Client: The target is bacterial NADPH-dependent 7-cyano-7-deazaguanine reductase.

Target sequence: MSEEREKEGLKHLGNNTKYSMDYAPEVLETFVNKHPQNDYWVQFNCPEFTSFCPITGQPDFAEIRIAYLPNEKMVESKSLKLYLFSFRNHGDFHEDCINIIMKDLISLMNPKYIEVIGYFTPRGGISIYPFANYGMPNTKYEKMAEQRFIQHSIAK

Starting minibinder: GLSLREWVELFRAAFYEDLRKAFRKYLRVNGLDEDDPASQEIWREWLEHYDRIWAEFDDEDFFR

Predicted starting complex, target first:
């Protein structure tokens, strides 16, 4: 058991840029939505997102919120938690993280609608709250996504 | 392919290696000596934070 762990983890990082332990969408798992004909919200609040500042090394934190209307597949939450930790070295651009997360979940689940927002703690005194959304093209969900952007207000 | 449990163990190891690298960078940028008790207390605080988070994967009630 411990020998297997030692053999696997440490030897791959220094030598293998295609190792999945750094940005690894392949860890994501799905299960079948038993109610694909029904529109209902699933929301994840993920307050433990972290990345290491590439300049100072200091950990940055965020709460990532994901809300979607499932189609045929739903993401397994433990795998989602692990997937989010694969962003630990992606500390350059918080906006990029949110867009990557949304794109990966679209590819994984083909949801009817999805939105992702990140509440990043301040860096240099500025908090950055990127938001992205998606609705299936040529459906009412695309109009839903457009309406969401129209209703955006900087007051909140 | 690896099981989710196997992925968790690999990611935990990789995460803590990267956490230690991040901590060494933090010390260097701030002109701090790793042997100072203040530096060791900062490391303990970082470890306590992430130890709690990673222990959540051992919770048998963790679903979805």
């Amino acid at each position: 058991m411990s020998e297997e762990r030692e053999k696997e983890g440490l030897k791959h990082l220094g030598n293998n840029t295609k190792y999945s332990m750094d940005y690894a969408p392949e860890v994501l798992e799905t299960f079948v939505n038993k109610h694909p004909q029904n529109d209902y919200w699933v929301q994840f609040n993920c307050p433990e997102f972290t990345s290491f500042c590439p300049i100072t090394g200091q950990p940055d934190f965020a709460e990532i919120r994901i809300a979607y209307l499932p189609n045929e597949k739903m993401v397994e939450s433990k795998s989602l938690k692990l997937y989010l930790f694969s962003f630990r070295n992606h500390g350059d651009f918080h906006e990029d993280c949110i867009n990557i997360i949304m794109k990966d979940l679209i590819s994984l689940m083909n949801p009817k609608y999805i939105e992702v927002i990140g509440y990043f703690t301040p860096r240099g005194g500025i908090s950055i709250y990127p938001f992205a959304n998606y609705g299936m093209p040529n459906t009412k969900y695309e109009k839903m996504a457009e309406q969401r952007f129209i209703q955006h207000s900087i007051a909140k | 392919g690896l099981s989710l449990r196997e992925w968790v163990e690999l990611f935990r190891a990789a995460f803590y290696e990267d956490l230690r690298k991040a901590f060494r960078k933090y010390l260097r940028v701030n002109g701090l000596d790793e042997d100072d008790p203040a530096s060791q207390e900062i490391w303990r605080e970082w470890l306590e934070h992430y130890d709690r988070i990673w222990a959540e994967f051992d919770d048998e009630d963790f679903f979805r």

Consultant: The structures are computed rather than measured, so every effect on binding is a prediction.

Client: What does the first step, D18S+L19N, do?

Consultant: The modelled interaction gets much weaker. In the binder's first helix, Asp18 forms a salt bridge with target Arg88 and a hydrogen bond to Asn89, and joins Leu19 against target Phe52. The variant has no reliable pose, so its contacts are unknown. Losing charge and hydrophobic surface could each matter.

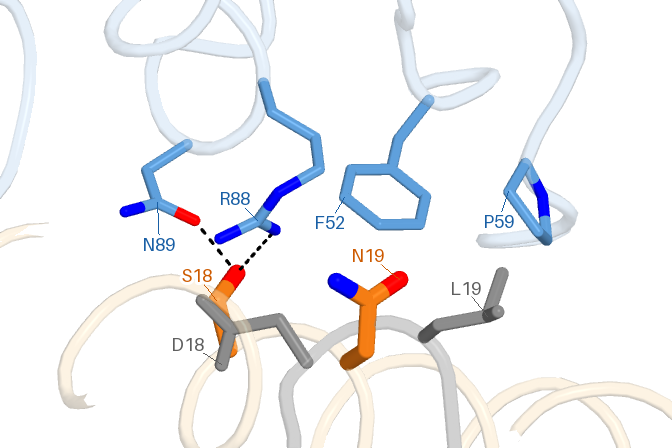
D18S+L19N near target Phe52, Arg88 and Asn89, with old side chains gray, new ones orange and target residues blue. Dashes in these pictures mark polar contacts in a single prediction; the discussion ignores those that don't recur across predictions.

Client: What about V8M, earlier in that helix?

Consultant: Predicted affinity is essentially unchanged. Binder Val8 rests against target Leu82, which the longer methionine only grazes. The extra length seems to offer nothing, and the starting design remains the incumbent.

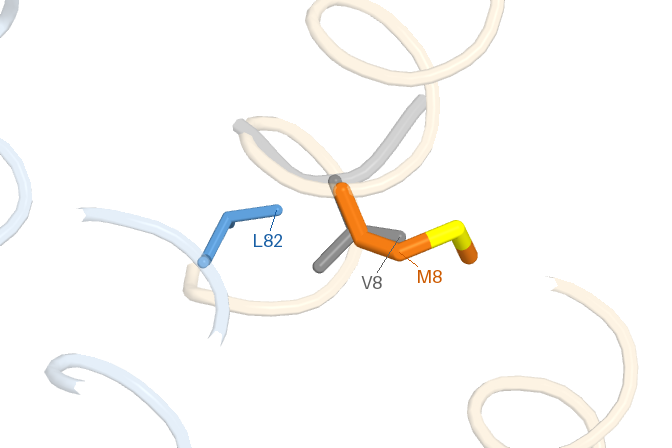
V8M beside target Leu82.

Client: And A13L+F15L?

Consultant: That pair is predicted to bind more weakly. Binder position 13 has no lasting target contact either way. Binder Phe15, however, lies among target Thr50, Phe52, Phe85 and Arg88, and leucine keeps only Phe85. The broad ring probably fills this patch better, though the mutations aren't tested separately.

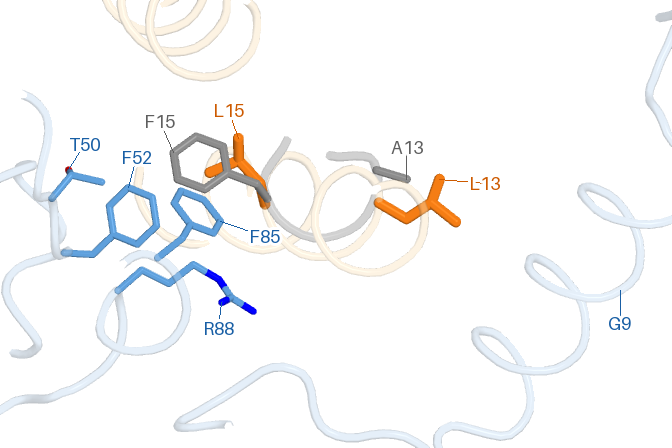
A13L+F15L with target Thr50, Phe52, Phe85 and Arg88.

Client: How does R64W fare, at the binder's C-terminus?

Consultant: It is predicted to be tolerated, without benefit. Binder Arg64 has no stable partner, whereas tryptophan leans on target Lys78, and the backbone of binder Phe62 gains a hydrogen bond to that lysine. Contacts from a loose tail may be worth little, and the incumbent stays.

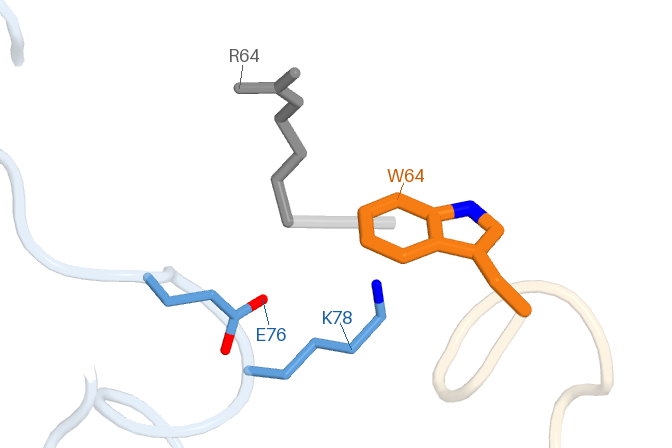
R64W near target Glu76 and Lys78, with the old binder overlaid on the new pose.

Client: What happens with L4R+L19W?

Consultant: Predicted affinity is lower. Binder Leu4 touches target Lys78 and Ser79; arginine adds salt bridges to target Glu29 and Glu76 but puts positive charge beside Lys78. Binder Trp19 reaches beyond target Phe52 to Thr50 and Pro59, while binder Tyr50 loses its hydrogen bond to Thr50 and binder Phe15 leaves target Phe85. Crowding or repulsion could outweigh the new contacts.

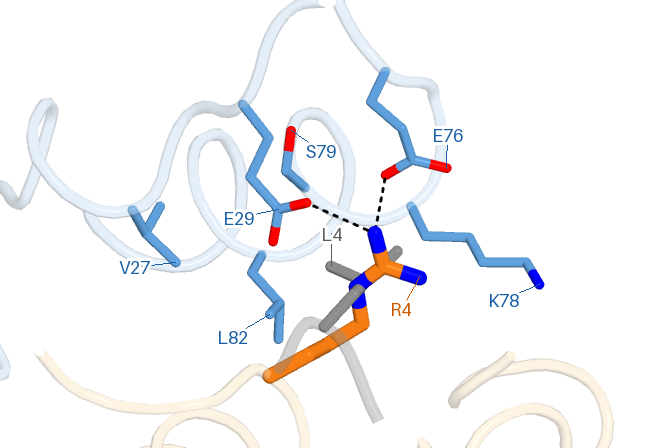
L4R with target Glu29, Glu76, Lys78 and Ser79.

Client: And D18G alone?

Consultant: It is predicted to be severely damaging. Glycine at binder position 18 loses the salt bridge to target Arg88 and the hydrogen bond to Asn89, and only brushes Phe52. This single mutation shows that the aspartate matters in the model, probably as a polar anchor, although glycine may also loosen the helix.

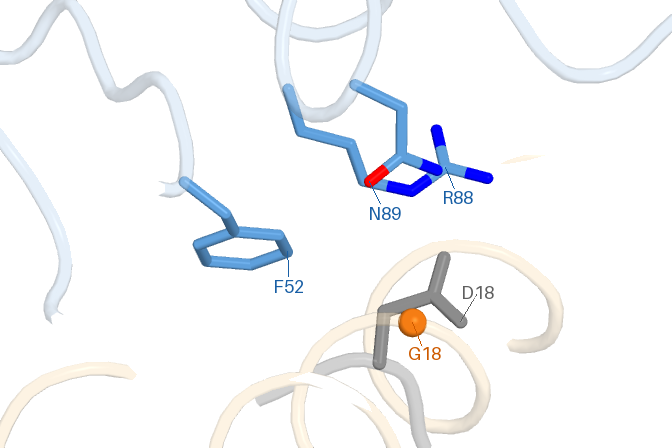
D18G facing target Phe52, Arg88 and Asn89.

Client: What does L10I do in the first helix?

Consultant: The modelled interaction stays about the same. Binder Leu10 lies against target Met21, and so does isoleucine. Either hydrophobic shape seems adequate, and the incumbent keeps leucine.

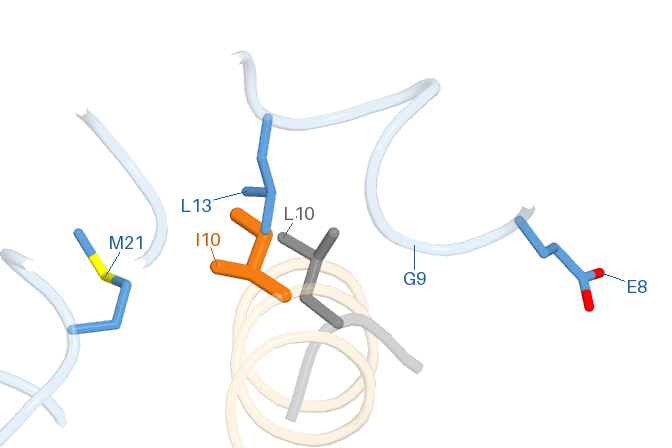
L10I near target Leu13 and Met21.

Client: And the combination L10I+R64Q?

Consultant: There is no real change in predicted affinity. Binder Ile10 touches target His12 as well as Met21, and binder Gln64 just skims target Lys78. These appear to be peripheral contacts, and neither mutation is kept.

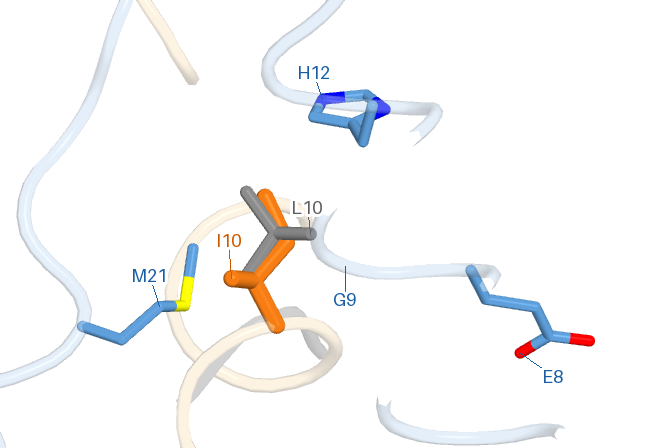
L10I with target His12 and Met21.

Client: What about A22N, further along the first helix?

Consultant: This variant is predicted to bind more tightly and becomes the incumbent. Binder Ala22 sits against target Phe52 and Gly57, and asparagine has the same partners, so the contacts don't explain the gain. The larger side chain may fit more snugly, but no new hydrogen bond appears.

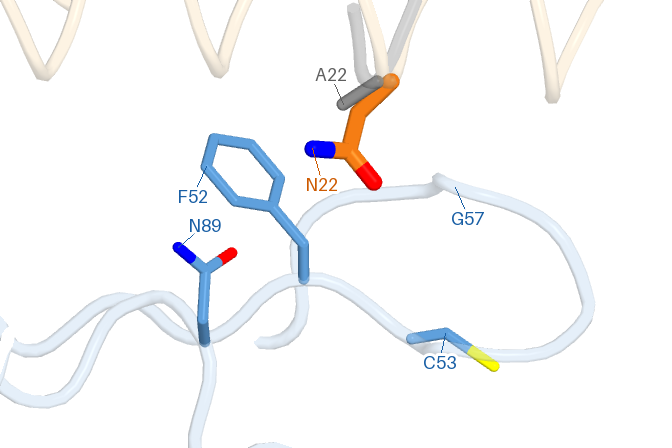
A22N among target Phe52, Cys53, Gly57 and Asn89.

Client: How does E56K, in the second helix, compare with that incumbent?

Consultant: The charge reversal is predicted to be tolerated, with no gain. Binder Glu56 forms a salt bridge with target Lys81 but sits near the like-charged target Glu48. Lysine pairs with Glu48 instead. With both charges available on the target, trading partners plausibly evens out. Glu56 stays.

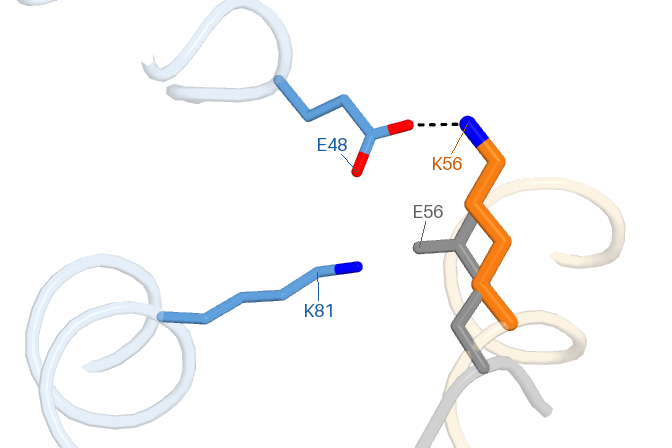
E56K between target Glu48 and Lys81.

Client: What comes of L4F+F15I?

Consultant: The modelled interaction gets weaker. Binder position 4 shifts its contact from target Lys78 to Leu82. Binder Ile15 retains target Phe85 and Arg88 but loses Phe52, as leucine did. That again suggests a preference for the ring at position 15, though Phe4 may share the blame.

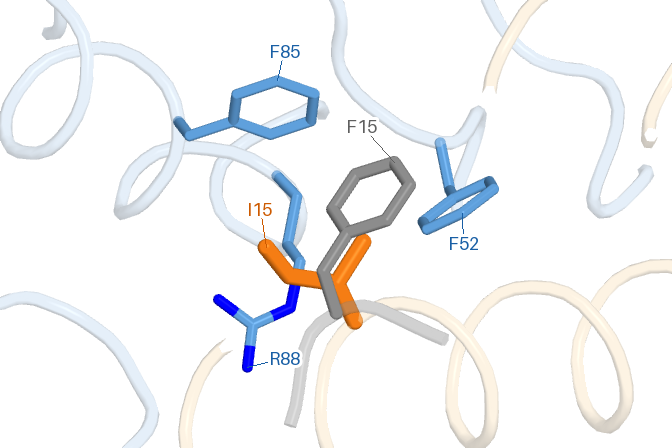
F15I with target Phe52, Phe85 and Arg88.

Client: And F15M+D18G?

Consultant: Predicted affinity is far lower, and the binder has no dependable pose. The mutations remove the binder's ring against target Phe52 and Phe85 along with its carboxylate facing Arg88 and Asn89. D18G alone is already very damaging in the model, so methionine's share is unclear.

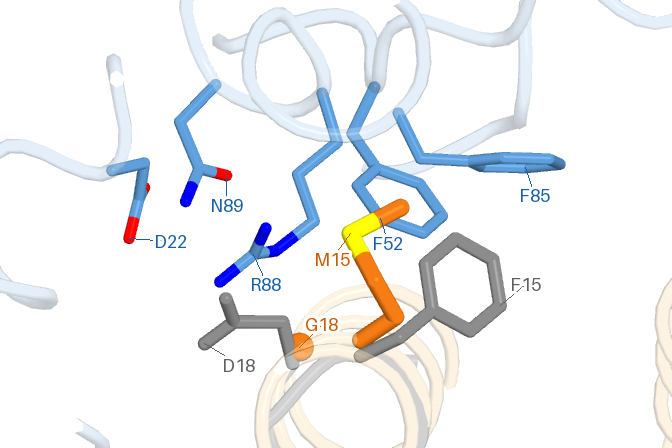
F15M+D18G near target Phe52, Phe85, Arg88 and Asn89, with the variant overlaid on the earlier design's pose.

Client: What about E56D?

Consultant: It makes little difference to the modelled interaction. The shorter acid at binder position 56 still pairs with target Lys81 and still lies near Glu48. Length seems as negotiable as charge here, and the incumbent stands.

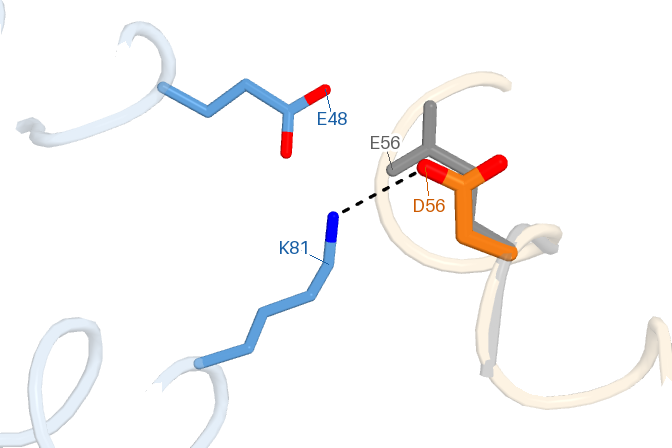
E56D between target Glu48 and Lys81.

Client: How does F11I+I53M fare, with a mutation in each helix?

Consultant: The pair is predicted to be advantageous, and it joins A22N in the new incumbent. Binder Phe11 touches target Ala24, Val27, Leu82 and Ser86, while isoleucine keeps only Leu82. Binder Met53 retains isoleucine's contacts with target Glu48 and Phe85 and adds Thr50. Binder Tyr50 also gains target Phe52 and Phe61, and binder Glu56 is no longer close to target Glu48. The helices may be settling better, but neither mutation can be credited alone.

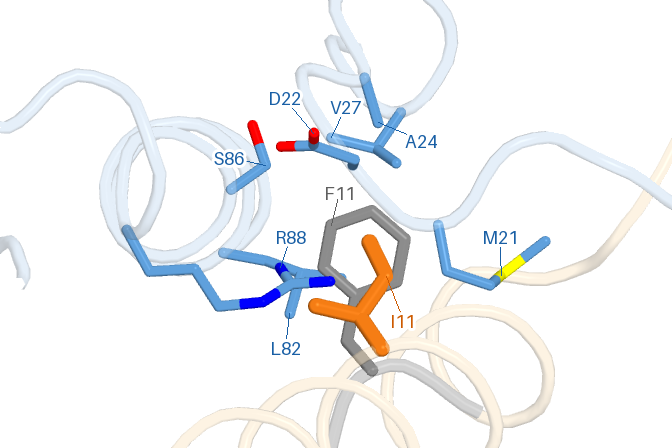
F11I with target Ala24, Val27, Leu82 and Ser86.

Client: What does V8A+K25I do to that design?

Consultant: It is predicted to bind more weakly. Binder Ala8 still reaches target Leu82. Binder Lys25 hydrogen-bonds to the backbone of target Pro54 and lies along Pro54, Thr56 and Gly57; isoleucine, which has no side-chain donor, loses Pro54 altogether. Binder Phe15 also slips off target Phe85. The missing hydrogen bond is a plausible cause, though the smaller alanine may contribute.

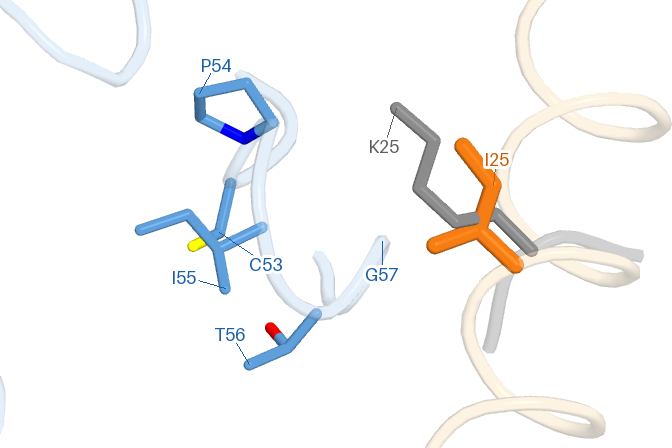
K25I beside target Pro54, Thr56 and Gly57.

Client: And A14Y+F62Y?

Consultant: Predicted affinity holds roughly level, so neither is kept. Binder Tyr14 meets target Met21 just as alanine does. In the binder's tail, Tyr62 preserves phenylalanine's contact and backbone hydrogen bond with target Lys78. There seems to be room for the added bulk but little reward.

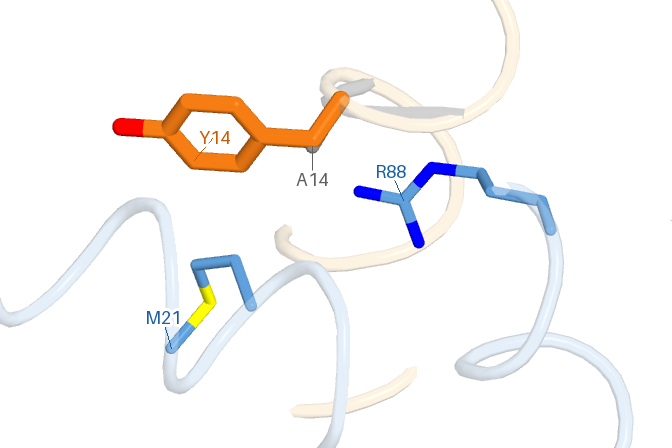
A14Y near target Met21 and Arg88.

Client: What about R20E+F62Y?

Consultant: These are predicted to be tolerated, leaving the incumbent in place. Binder position 20, in the first helix, makes no sustained target contact with either charge. Binder Tyr62 stays against target Lys78 but loses the backbone hydrogen bond, which suggests that bond is dispensable.

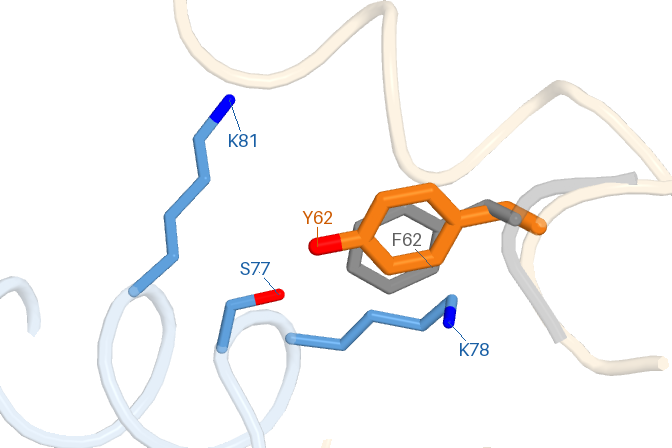
F62Y with target Ser77, Lys78 and Lys81.

Client: How does L10I behave on the present incumbent?

Consultant: The modelled interaction is again about as strong as before. Leucine and isoleucine at binder position 10 both lie against target Met21, so the incumbent is unchanged.

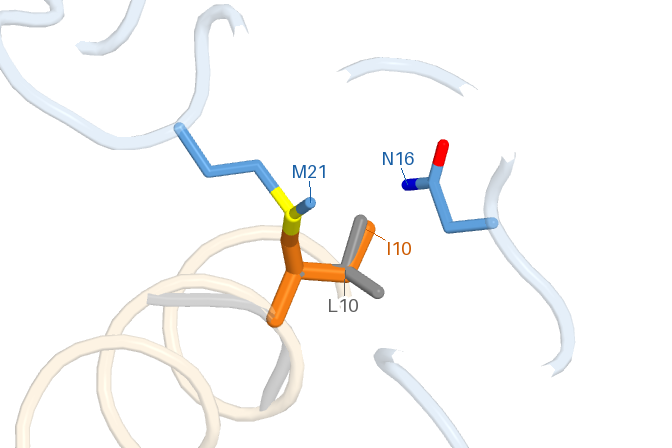
L10I near target Asn16 and Met21, with the old binder overlaid on the new pose.

Client: Which design is best overall?

Consultant: The one carrying F11I+A22N+I53M. It is predicted to bind far more tightly than the start, with a confidently modelled interface.

Final sequence: GLSLREWVELIRAAFYEDLRKNFRKYLRVNGLDEDDPASQEIWREWLEHYDRMWAEFDDEDFFR

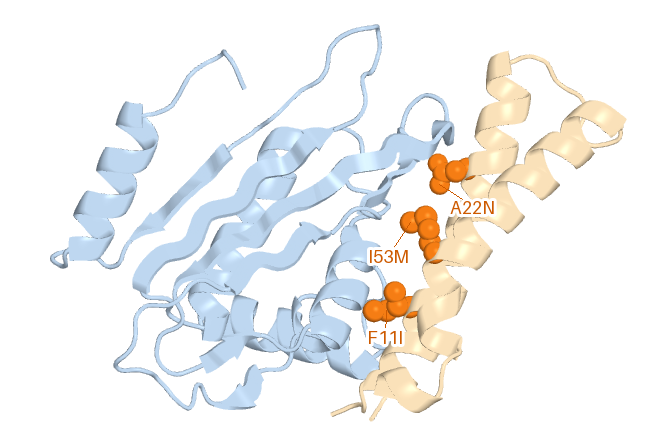
The final complex, with the target pale blue, the binder pale orange and side chains that differ from the start as orange spheres.

Client: What does this target want from a binder?

Consultant: The predictions favor a hydrophobic face with well-placed polar anchors. The clearest is binder Asp18, facing target Arg88 and Asn89. Beside it, they favor aromatic Phe15 against target Phe52 and Phe85, and Lys25 donating a hydrogen bond to target Pro54's backbone, though both preferences rest on paired mutations. Binder Asn22 is favored over alanine at target Phe52 and Gly57, as is the combination of binder Ile11 at target Leu82 and Met53 at target Thr50 and Phe85.

Binder Trp7, Tyr50, Trp54 and Phe57 supply further aromatic contacts, but no step tests them. Binder positions 10, 14, 20, 56, 62 and 64 accept the substitutions tried without predicted gain.

Above all, the predictions argue against removing binder Asp18. More tentatively, they disfavor aliphatic side chains at binder positions 15 and 25, and larger ones at 4 and 19. Extra contacts alone are a poor guide to predicted affinity.